Designing a nanobody against a Bacteroidota lipocalin-like protein

This site on a lipocalin-like domain-containing protein from Bacteroidota poses a problem of mixed chemistry. Aromatic and aliphatic side chains lie among charged groups and stretches of polar backbone. A binder has to cover the greasy surfaces while compensating any polar group that it cuts off from water.

The target sequence: MDVQNISGSYVYRSLLNSPYLGEDFYKLKFGEGLMTITQQENGDFTGDFDMGDNYLMTLEGTVYNDGTNTNFKMRAIGVDTTPTKGWIYDYQGIVVPDWPNGIDQILTVVGSVIRVVDHGISKAGVTATFYMVYRG

The starting nanobody: QVQLQESGGGLVQAGGSLRLSCAASGRTFDIQVLAWFRQTPGKEREFVAAINYVGGKNLYADSVKGRLTISRGNAKNTVSLQMNVLKPDDTAVYYCAAIVHYKMDPLLYWGQGTQVTVSS

All structures and outcomes here are computed predictions, untested by experiment. Numbering runs sequentially along each chain, without an antibody scheme. Each design is made from the best so far, called the reference, and compared with it.

The first design makes Asp30Phe and Ile31Arg in CDR1, the first binding loop. Asp30 grazes target Tyr26 and Lys29, while the Ile31 backbone hydrogen-bonds to target Lys27. Predicted affinity falls far below the reference. No reliable pose emerges, so contacts cannot explain the loss, though adding positive charge near lysines may contribute.

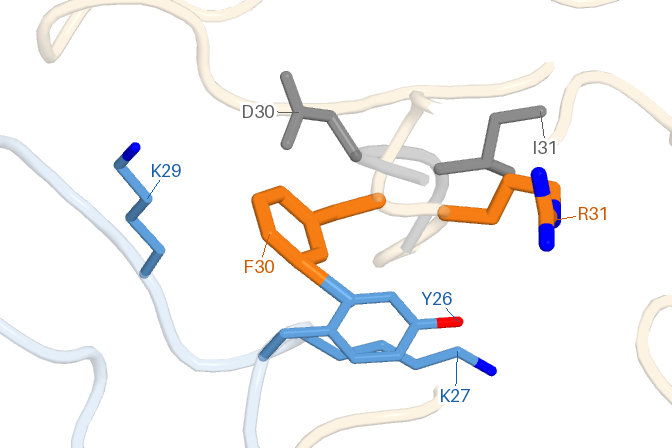
Asp30Phe and Ile31Arg, with old side chains in gray, new ones in orange and target Tyr26, Lys27 and Lys29 in blue. In every panel, a dashed line is a polar contact in that particular model; a bond that most other predictions lack is treated as absent in the text.

His101Asn changes a CDR3 residue that rests against target Phe30. The bottom line is improved predicted binding. Asparagine keeps that contact and hydrogen-bonds to the backbone of target Lys29 and Phe30, although binder Lys103 loses its salt bridge to target Asp53. The small amide probably suits this backbone better than a ring does. This design becomes the reference.

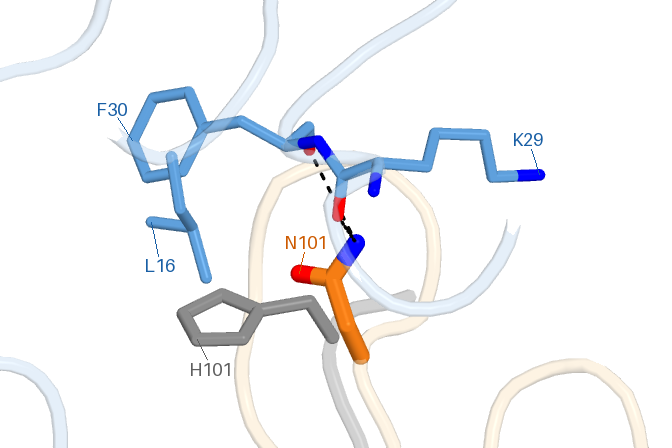
His101Asn beside target Leu16, Lys29 and Phe30.

Tyr102Ser and Pro106Leu come together in CDR3. Tyr102 hydrogen-bonds to target Asp53 and leans on Tyr55, while Pro106 lies against target Ile121 and Ser122. The pair is predicted to be favorable. Ser102 makes no lasting contact, but Leu106 meets Ile121 and bonds through its backbone to Ser122, and binder Lys103 regains its salt bridge. Removing either ring may let the loop settle better. Both substitutions carry forward.

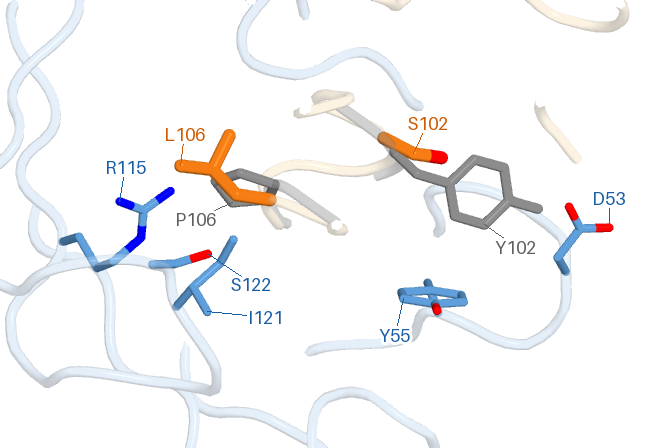
Tyr102Ser and Pro106Leu with target Asp53, Tyr55, Ile121 and Ser122.

The next design combines Ile31Leu, Leu106Gly and Leu107Gln. Ile31 has its backbone bond to target Lys27, and Leu106 covers target Ile121, which Leu107 only brushes. Modelled affinity declines from the reference. The backbone bonds at binder positions 31 and 106 survive, but glycine gives up the packing against Ile121. That may be the cost, even though binder Ile99 now reaches it, but no substitution is isolated.

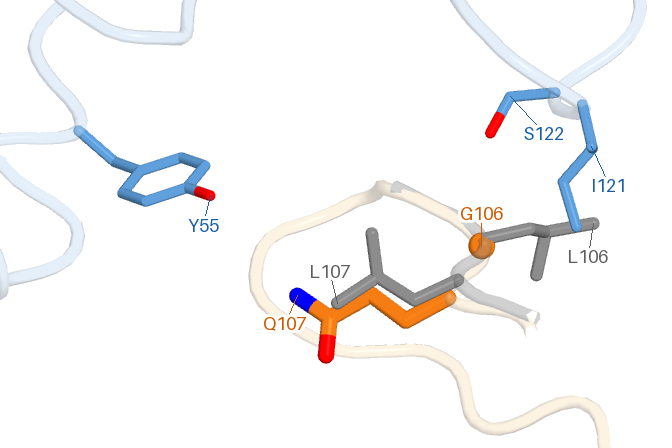
Leu106Gly and Leu107Gln near target Tyr55, Ile121 and Ser122.

Lys103Arg replaces the CDR3 lysine that lies along target Met51, Gly52 and Tyr55 and pairs with Asp53. On balance, predicted binding is about the same. Arginine keeps the salt bridge and adds hydrogen bonds to the Met51 and Gly52 backbone, which perhaps only repay the cost of displacing water. The reference keeps lysine.

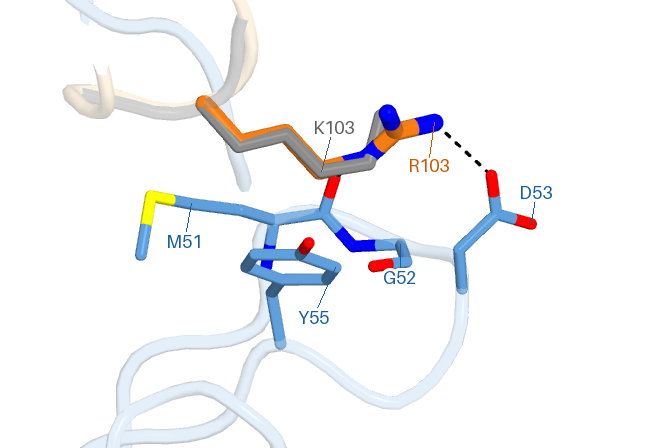
Lys103Arg with target Met51, Gly52, Asp53 and Tyr55.

Ile31Glu is paired with Met104Leu. Ile31 bonds to target Lys27, while Met104 in CDR3 nestles among target Phe30, Gly31, Phe49, Met51 and Tyr89. The computed effect is strongly unfavorable. Leu104 keeps its backbone bonds but loses Gly31 and Phe49, and Glu31 loses the bond to Lys27. Branched leucine may not reach as deeply as flexible methionine, though the CDR1 change could matter as much.

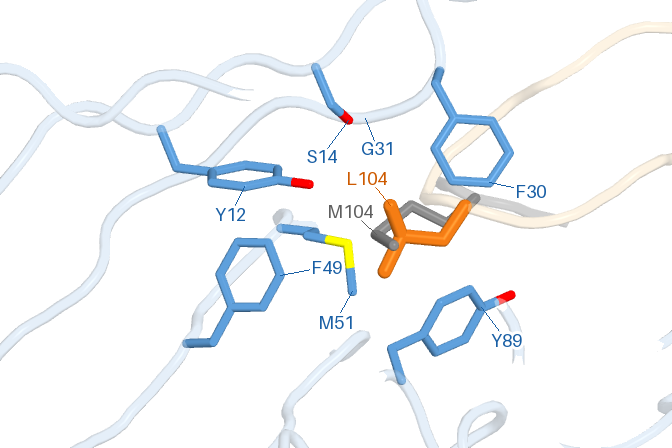
Met104Leu among target Phe30, Gly31, Phe49, Met51 and Tyr89.

Val54Ile and Gly55Ser in CDR2 are now combined with Lys103Arg. Val54 touches target Leu16, Lys27 and Leu28, Gly55 skims target Tyr20 and Glu23, and Lys103 pairs with target Asp53. Predicted affinity improves over the reference. Ile54 keeps valine's partners, Ser55 makes only glancing contact, Arg103 again bonds to target backbone, and binder Tyr53 comes to rest on Glu23. Since arginine alone changes little, the gain probably involves CDR2 or the combination. All three carry forward.

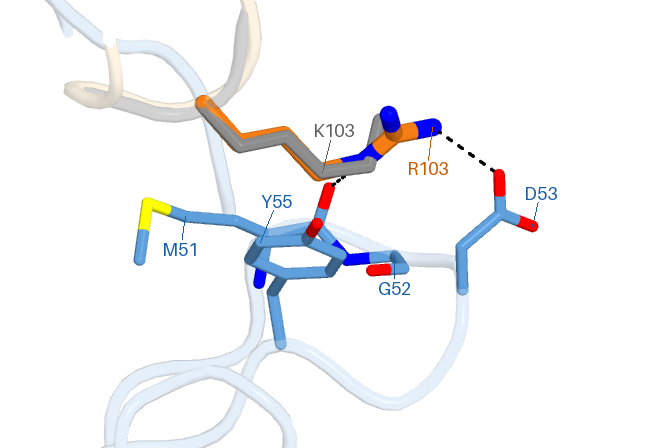
Lys103Arg in this combined design, beside target Met51, Gly52, Asp53 and Tyr55.

Asn101Tyr replaces the amide that bonds to the backbone of target Lys29 and Phe30. The upshot is much poorer predicted binding. Tyrosine lies against Phe30, as histidine does in the starting design, but the hydrogen bonds vanish. This single substitution suggests that they are worth more here than aromatic contact.

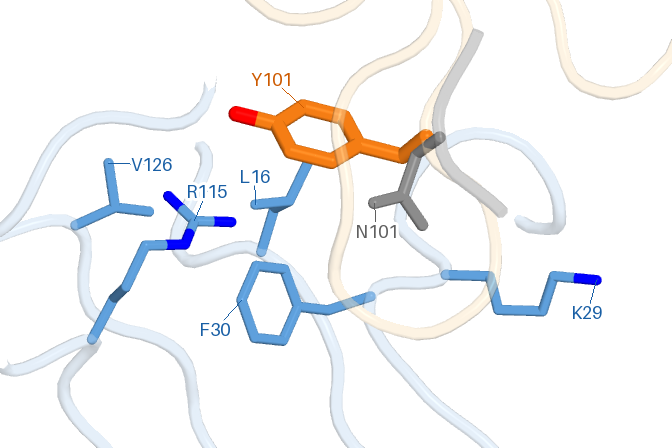
Asn101Tyr with target Leu16, Lys29, Phe30, Arg115 and Val126.

Another design makes Thr28Lys, Ile31Lys and Asp105Glu. The Thr28 and Ile31 backbones bond to target Lys27, while Asp105 in CDR3 sits against target Trp87 and hydrogen-bonds to His119 and Ser122. The set is modelled as unfavorable. Lys28 loses its hold, Lys31 keeps its bond, and Glu105 bonds to target Tyr55 instead. Glutamate may be too long for the original partners, and the new lysines may be unwelcome near the target's own.

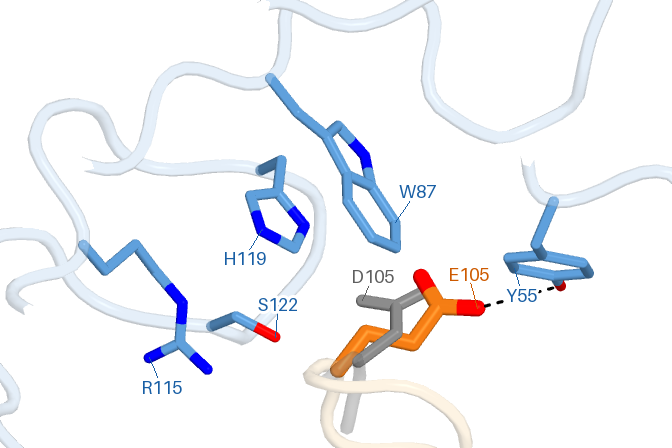
Asp105Glu with target Tyr55, Trp87, His119 and Ser122.

Asp30Gln, Gln32Tyr and Tyr53Lys span CDR1 and CDR2. In the reference, Asp30 forms a salt bridge with target Lys29, Gln32 makes only light contacts, and Tyr53 rests on target Glu23. Expected affinity drops steeply. Tyr32 reaches target Leu16, but the salt bridge goes, Lys53 sits close to target Lys27, and binder Thr28 and Ile31 lose their backbone bonds. A poorer charge match is a likely cause.

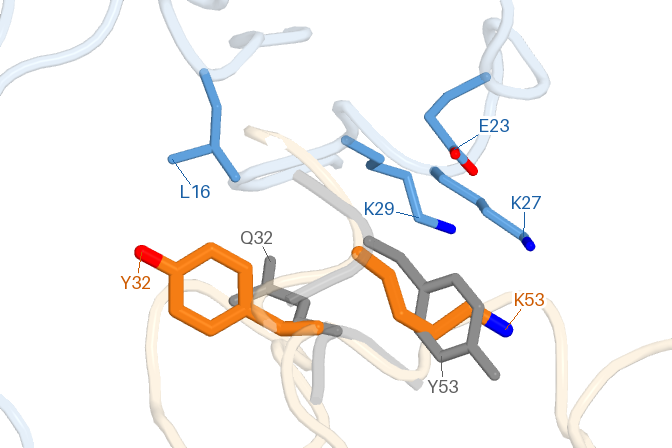
Tyr53Lys and Gln32Tyr near target Leu16, Glu23, Lys27 and Lys29.

Gly56Met, Asn101Trp and Leu108Tyr follow. Gly56 in CDR2 and Leu108 in CDR3 hardly reach target Tyr20 and Ile121, respectively, while Asn101 holds the target backbone. The net result is far weaker predicted binding. All three larger residues gain packing on the target: Met56 on Tyr20 and Glu23, Trp101 on Leu16 and Phe30, and Tyr108 on Ile121. That apparently cannot make up for the hydrogen bonds lost at binder positions 101 and 28.

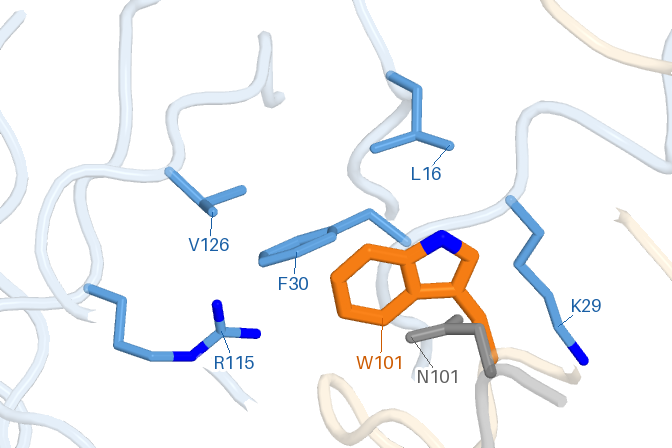
Asn101Trp with target Leu16, Lys29, Phe30, Arg115 and Val126.

Ser55Ala and Asp105Ile replace a serine that brushes target Ser18 and Tyr20 and the aspartate bonded to target His119 and Ser122. The prediction is unfavorable. Ala55 stays peripheral, while Ile105 touches target Trp87 and His119 without hydrogen-bonding. Together with the glutamate variant, this hints that position 105 needs a short polar side chain, though neither change is made alone.

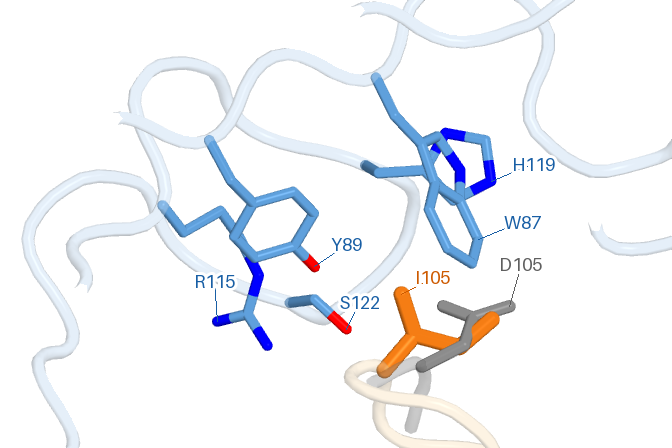
Asp105Ile beside target Trp87, His119 and Ser122.

Tyr53His, Gly56Pro and Asn101Asp alter residues that meet, respectively, target Glu23, the fringe of Tyr20, and the Lys29 and Phe30 backbone. Computed affinity declines sharply from the reference. Pro56 settles against Tyr20, but His53 and Asp101 make only faint contact. Aspartate matches asparagine in size yet lacks its hydrogen-bond donor, which plausibly explains part of the loss.

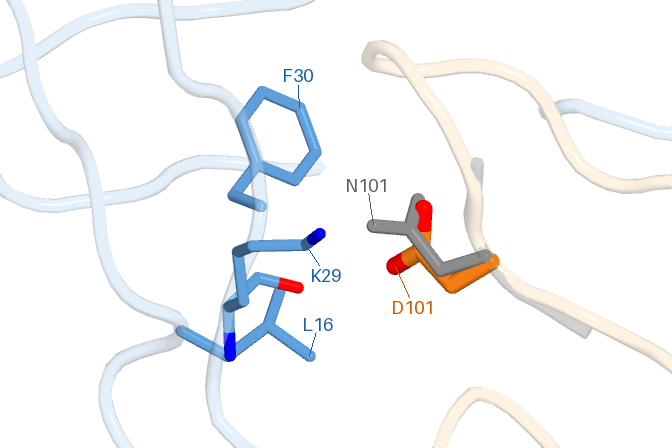
Asn101Asp beside target Leu16, Lys29 and Phe30.

Phe29Asp changes a CDR1 residue whose ring lies on target Tyr26 and whose backbone bonds to Lys27. Overall, predicted binding is essentially unaffected. Asp29 loses these interactions and merely grazes Lys27. Either they contribute little, or negative charge near the target's lysines compensates. The reference keeps phenylalanine.

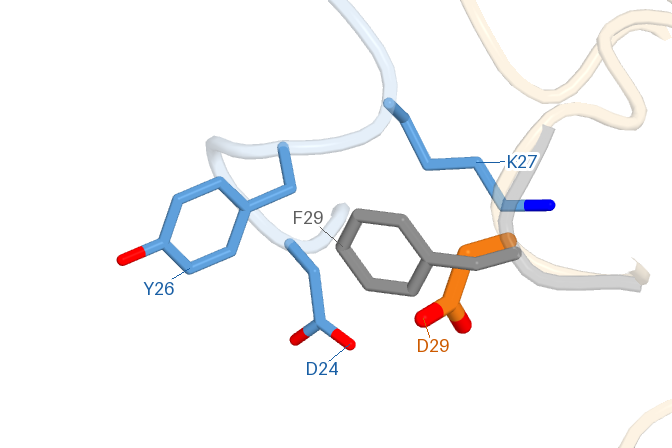
Phe29Asp with target Asp24, Tyr26 and Lys27.

Ile54Val restores the starting residue where isoleucine touches target Leu16, Lys27 and Leu28. No clear effect is predicted. Valine keeps Leu16 and the backbone bond to target Ser18, while binder Gln32 regains bonds to the target backbone. The extra methyl group thus seems unnecessary for the earlier gain, and the reference stands.

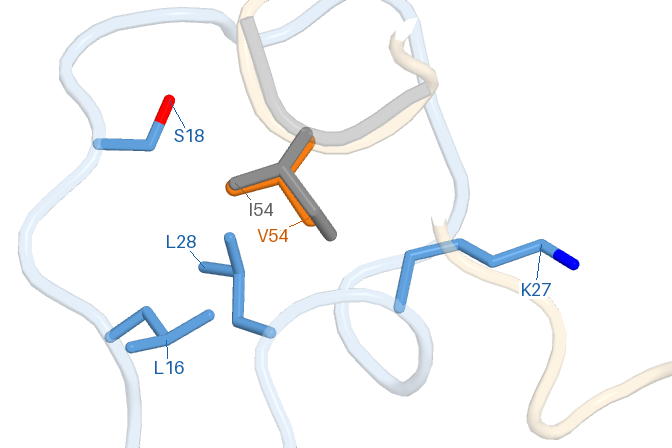
Ile54Val with target Leu16, Ser18, Lys27 and Leu28.

The best design overall carries Val54Ile, Gly55Ser, His101Asn, Tyr102Ser, Lys103Arg and Pro106Leu. It is predicted to bind far better than the start, with a confidently modelled interface.

Its sequence: QVQLQESGGGLVQAGGSLRLSCAASGRTFDIQVLAWFRQTPGKEREFVAAINYISGKNLYADSVKGRLTISRGNAKNTVSLQMNVLKPDDTAVYYCAAIVNSRMDLLLYWGQGTQVTVSS

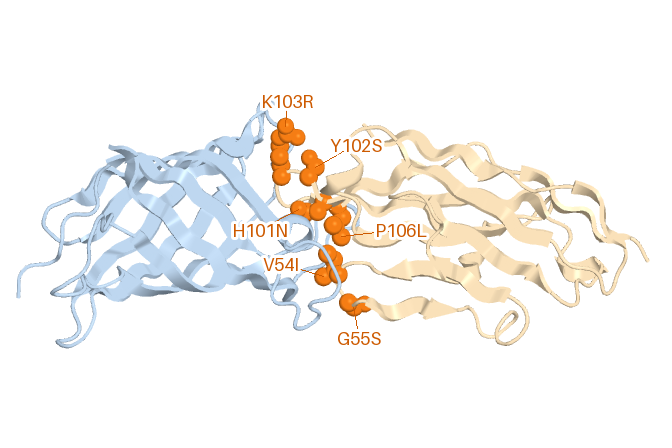
The final complex, with the target pale blue, the binder pale orange and the substituted side chains as orange spheres.

The predictions favor an interface carried by CDR3. The clearest preference is for asparagine at binder position 101, a small neutral amide that bonds to target backbone. Position 103 takes either lysine or arginine opposite target Asp53. Combined substitutions suggest, less firmly, a flexible methionine at 104 for the hydrophobic pocket, a short aspartate at 105 for target His119 and Ser122, and leucine at 106 against target Ile121, alongside a small residue at 102.

Elsewhere, the models accept valine or isoleucine at binder position 54 and can do without the ring at 29. They appear to favor keeping the backbone of 28 and 31 against target Lys27, with an acid at 30 facing target Lys29. They argue against adding positive charge near those lysines, and against trading well-placed hydrogen bonds for bulk.